# Substitutions in a minibinder against a septum formation-related protein

The target was the septum formation-related domain-containing protein from an Actinomycetales bacterium.

Target sequence: MNAHHRAGRAAAAIAALALAGTLAGCGGEPSLYDLKVGDCLNSSDITSEKVLTVTPLGCSTSHDLEIYAAGAMEEEEFPGRDTASSFAESFCFSEFEGFVGLPYEQSALSFSWLYPTAETWDARGDREVLCLLQSPEPVTSSLEGSAR

Starting minibinder sequence: QNYYLDLPPVLLLDDKGKPTKAIFRDYDDDGPAKEREVDAEEFLKRLSEREKKGEISVVIKPIKKGDKTIAQLIFFNEESAKKAKEIFEEILNQ

All structures and binding changes described here were predicted by computer, not measured.

## Step 1: I63V

With I63V, the binder was predicted to bind about as tightly as before. Its Ile63 only grazed target Ser110, as did the shorter valine. The starting design remained the incumbent, the best so far.

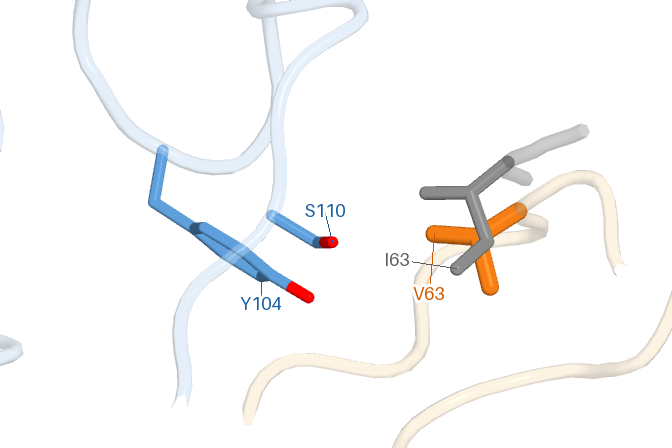
I63V near target Tyr104 and Ser110, with the old side chain gray, the new one orange and target residues blue. Each close-up shows one of several predicted models, with close polar atoms joined by dashes; some don't hold up in repeat predictions, and the text doesn't count them.

## Step 2: N2D/Y3K/L7K

N2D/Y3K/L7K was predicted to bind more tightly and became the incumbent. Binder Asp2 gained a salt bridge to target Lys50. In the binder's first strand, Lys3 gave up tyrosine's packing on target Pro116 but formed salt bridges with Asp126 and Glu128. Binder position 7 stayed peripheral. The charge pairing may have helped, but no substitution could be credited individually.

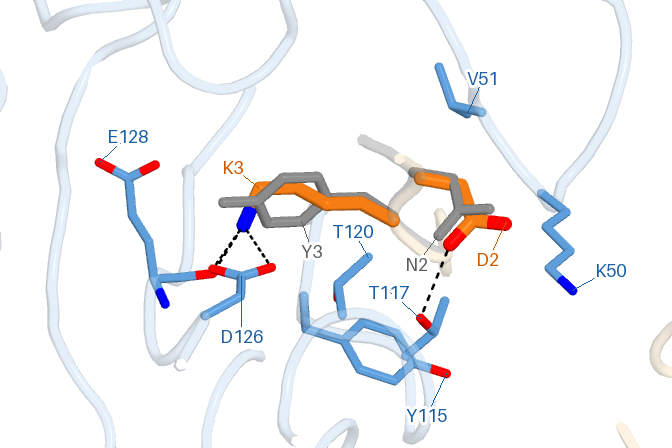
Y3K and N2D with target Lys50, Thr117, Asp126 and Glu128.

## Step 3: D2S/D6N/K7M

The D2S/D6N/K7M variant was predicted to bind more weakly and was dropped. Binder Ser2 lacked the salt bridge to target Lys50, while Asn6 lost both packing and a hydrogen bond with target Tyr115. Binder Met7, like lysine, hardly reached the target. Either loss could have contributed.

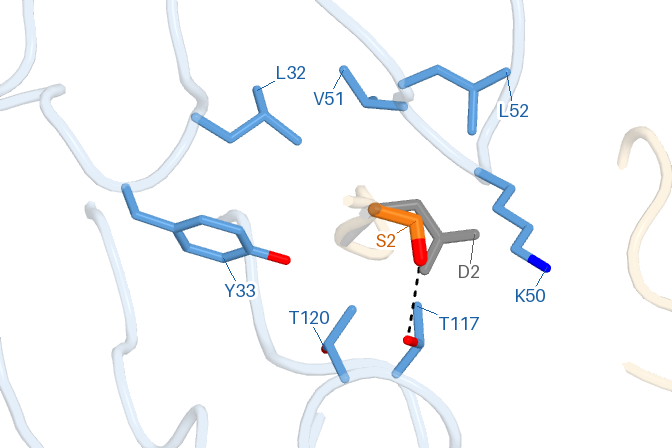
D2S with target Tyr33, Lys50, Thr117 and Thr120.

## Step 4: K3Y

K3Y, which restored the original tyrosine, was predicted to bind more tightly and was carried forward. Binder Tyr3 gave up the salt bridges but regained packing on target Pro116, and both packed against and hydrogen-bonded to Asp126. Neighboring binder Asp2 gained backbone bonding with target Thr117. This partly hydrophobic site apparently preferred a broad ring to a flexible, charged side chain.

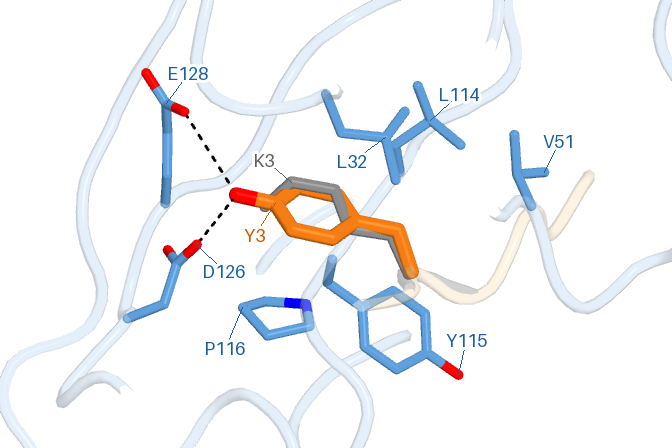
K3Y among target Leu32, Leu114, Pro116, Asp126 and Glu128.

## Step 5: I74V/F76K

Together, I74V/F76K gave a design predicted to bind more tightly, and it became the incumbent. Binder Val74 kept isoleucine's packing on target Phe93, Tyr104 and Phe111. In the adjoining loop, Lys76 still lay against target Phe93, lost a backbone hydrogen bond to Ser90 and added a salt bridge to Glu105. Lysine's hydrocarbon stem and charged tip plausibly suited this aromatic patch with an acidic rim, though neither substitution was tested alone.

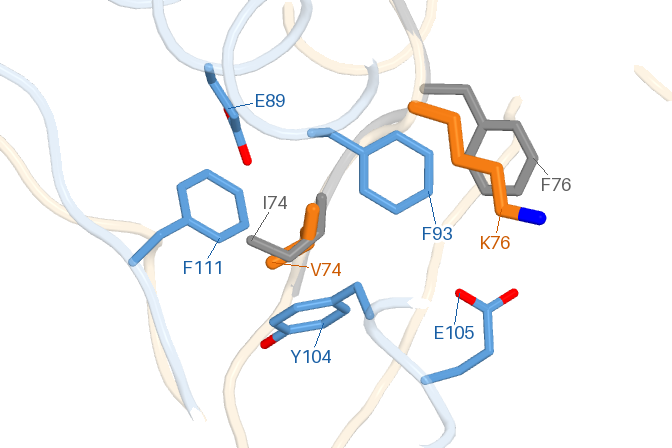
I74V and F76K beside target Phe93, Tyr104, Glu105 and Phe111.

## Step 6: K7M/R25F

Carrying K7M/R25F, the binder was predicted to bind more weakly, so the incumbent stayed. Binder Arg25 had formed a salt bridge with target Glu49, whereas Phe25 found no stable partner. Binder Met7 remained marginal. The lost charge pair was a plausible cause, although K7M had now appeared in two variants with weaker predicted binding.

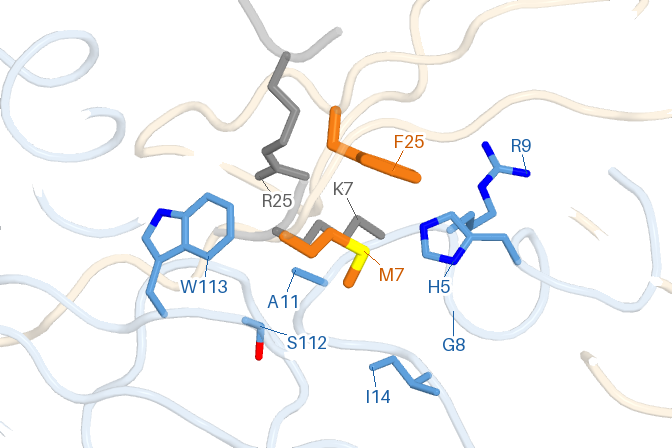
K7M and R25F, shown with target residues including Ala11, Ser112 and Trp113.

## Step 7: Y4D

Y4D was predicted to bind more weakly and was discarded. Binder Tyr4 had packed on target Lys50, Arg81, Tyr115 and Thr117, of which aspartate retained only Tyr115. Backbone bonds from binder positions 2 and 3 also disappeared, suggesting that the ring helped seat the whole segment. Despite the basic target residues nearby, aspartate formed no salt bridge.

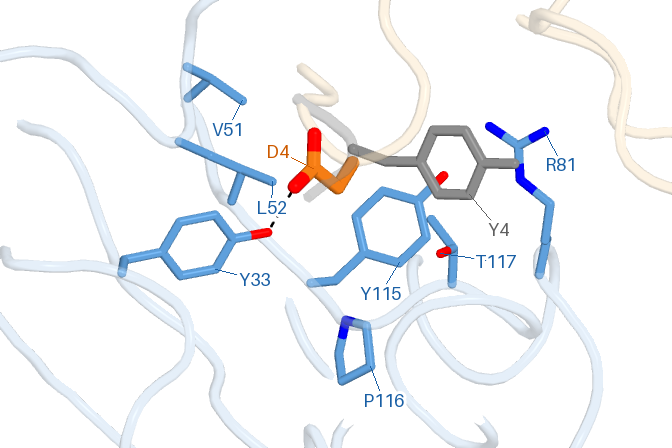
Y4D with target Arg81, Tyr115 and Thr117.

## Step 8: D6E

Predicted binding was essentially unchanged by D6E, which was not kept. Binder Glu6 preserved aspartate's salt bridge to target Arg81 and its contacts with Trp113 and Tyr115, losing the hydrogen bond to Ser85. The site seemed to accommodate either length of acid.

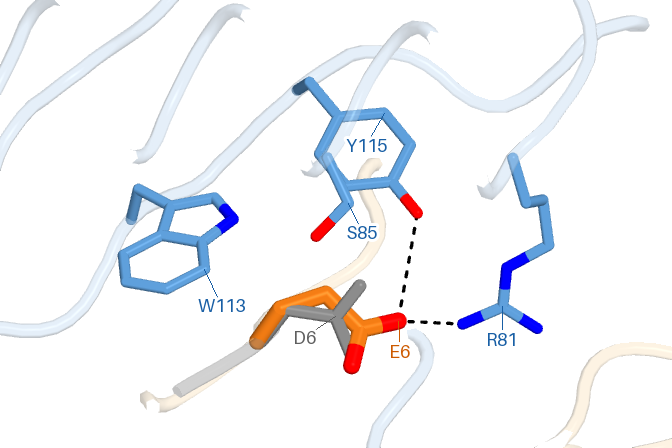
D6E with target Arg81, Ser85, Trp113 and Tyr115.

## Step 9: L5I/K61G/V74T

The L5I/K61G/V74T design was predicted to bind far more weakly and was rejected. Binder Lys61 had packed on target Tyr104 and Glu105 and hydrogen-bonded to the backbone of Tyr104, Ser107 and Leu109. Glycine, having no side chain, lost that network. Binder Thr74 put a hydroxyl into the aromatic patch and lost contact with target Tyr104. Binder Ile5 gained packing, including on target Ile46, Val51 and Leu132, so the damage more likely arose at position 61, 74 or both.

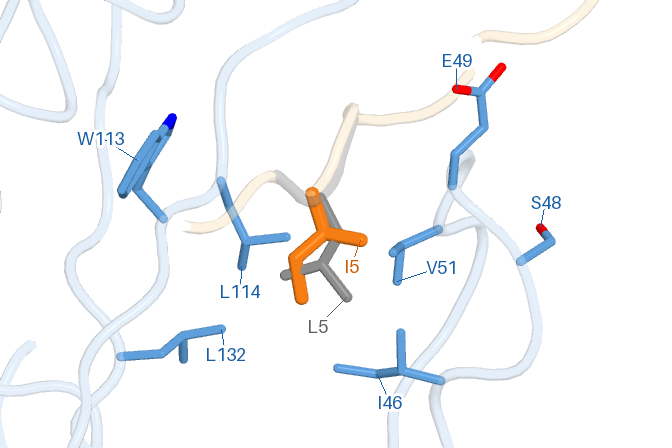
L5I among target Ile46, Val51, Leu114 and Leu132.

## Step 10: A33R/K64D

A33R/K64D was set aside, as it was predicted to bind more weakly. Binder Arg33 gained a salt bridge to target Glu49, but binder Asp6 lost its own to Arg81. Binder Asp64 lost lysine's faint contact with target Pro136. These exchanges did not clearly explain the decline.

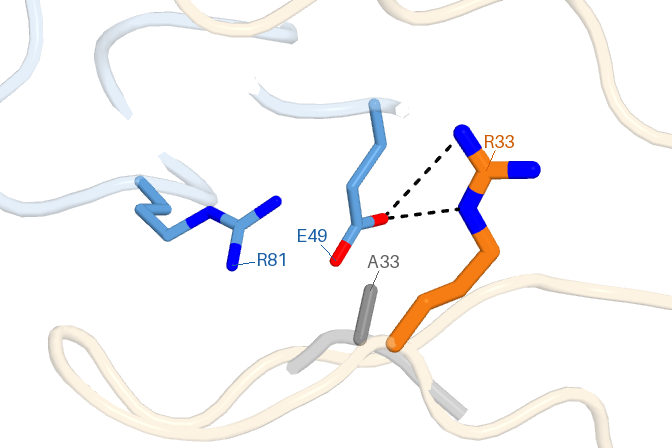
A33R near target Glu49 and Arg81.

## Step 11: D2E

The D2E variant was predicted to bind about as well as the incumbent, which stayed. Binder Glu2 lost a side-chain hydrogen bond to target Thr117 and approached the like-charged Glu119. Its backbone bonds to Thr117 and Thr120 persisted, and perhaps mattered more.

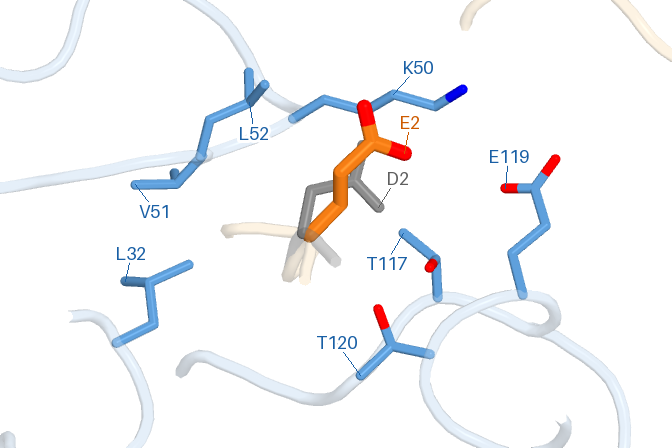
D2E with target Thr117, Glu119 and Thr120.

## Step 12: D2N/I63F

D2N/I63F made no appreciable difference to predicted binding and was not adopted. Binder Asn2 reproduced aspartate's contacts without the charge. Binder Phe63 reached target Leu109, Ser110, Gln134 and Pro136, yet this wider footprint brought no evident benefit.

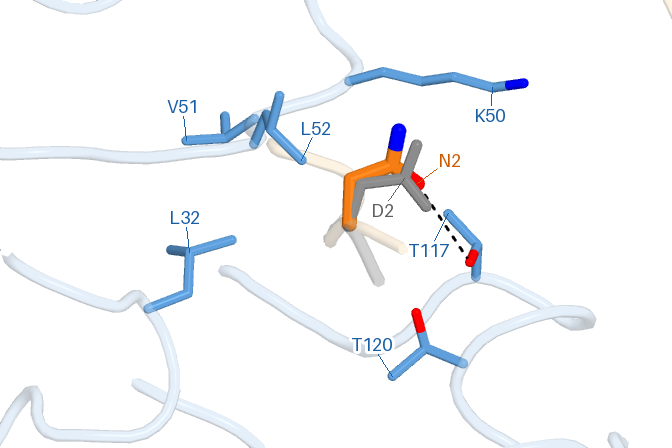
D2N with target Leu52, Thr117 and Thr120.

## Step 13: Y4F

With Y4F, predicted binding held level and the incumbent stood. Binder Phe4 retained all of tyrosine's contacts, including packing on target Lys50, Arg81 and Tyr115. Read alongside Y4D, this suggested that the ring mattered and the hydroxyl was dispensable.

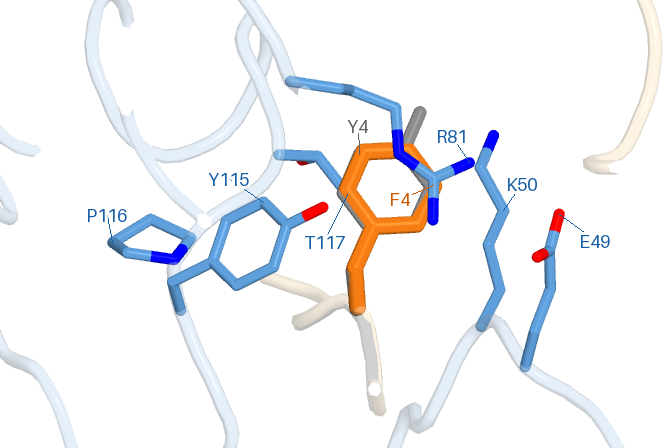
Y4F with target Lys50, Arg81, Tyr115 and Thr117.

## Step 14: D2S

D2S alone was predicted to bind much like the incumbent and was not retained. Binder Ser2 packed on target Lys50 instead of Leu52 and Thr117 but preserved the hydrogen bonds. This tolerance pointed toward D6N or K7M as the liability in step 3, although the surrounding sequence had since changed.

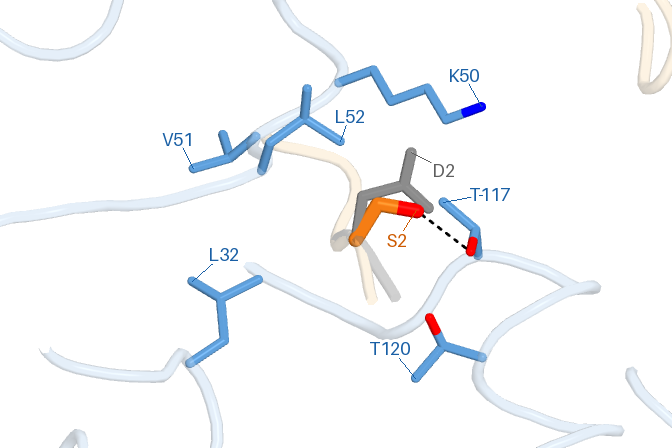
D2S with target Lys50, Leu52, Thr117 and Thr120.

## Step 15: L5M/A33Q/E78Q

For L5M/A33Q/E78Q, predicted binding was about the same, and the incumbent stayed. Binder Met5 added packing on target Ile46, Gln33 on Glu49, and Gln78 hydrogen-bonded to Thr83 and Ser86. Meanwhile, binder Asp6 lost its bonds to target Arg81 and Tyr115, so gains and losses may have canceled.

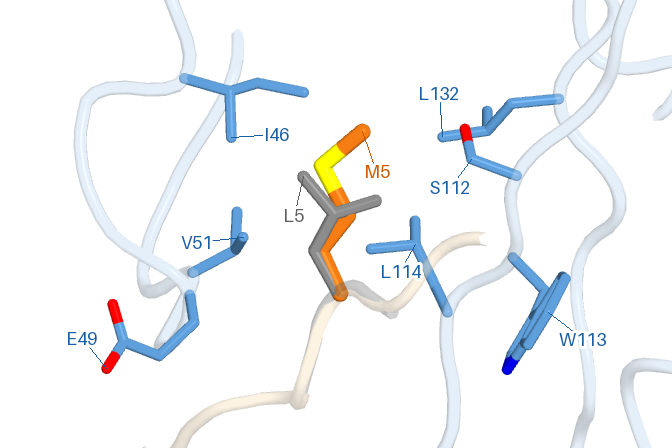
L5M near target Ile46, Glu49 and Leu114.

## The final design

The best design came from step 5. It differed from the start by N2D/L7K/I74V/F76K and was predicted to bind far more tightly, with a confidently modeled interface.

Final sequence: QDYYLDKPPVLLLDDKGKPTKAIFRDYDDDGPAKEREVDAEEFLKRLSEREKKGEISVVIKPIKKGDKTIAQLVFKNEESAKKAKEIFEEILNQ

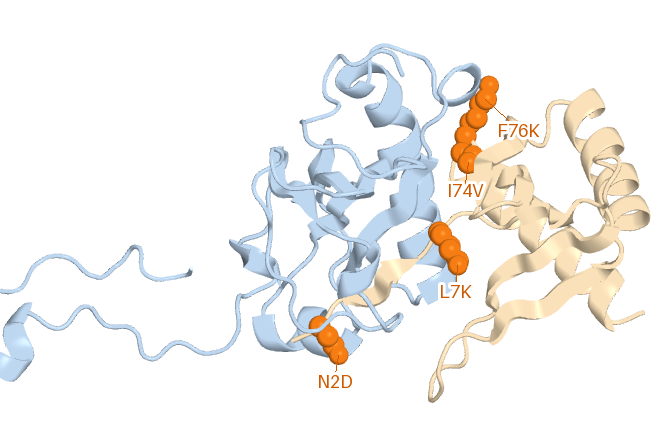
The final complex, with the target pale blue, the binder pale orange and side chains that differ from the start as orange spheres.

## What this target wants from a binder

The predictions favored binder residues 2 to 6 pairing through their backbone with target Glu49, Val51, Trp113, Tyr115 and Thr117. Position 3 did better with tyrosine than lysine, and position 4 with an aromatic ring than aspartate. Position 6 accepted either acid near target Arg81, while position 2 tolerated several polar side chains.

Around target Phe93, Tyr104 and Phe111, the favored combination was binder Lys61 bonding to the target backbone, hydrophobic Val74, and Lys76 reaching target Glu105. Binder Arg25 also appeared worth keeping opposite target Glu49. These preferences were less certain because they came from combined substitutions.

The predictions argued against removing the rings at binder positions 3 and 4, or pairing glycine at 61 with a polar residue at 74. Extra contacts at binder positions 5, 33, 63 and 78 brought no predicted gain in the combinations tried.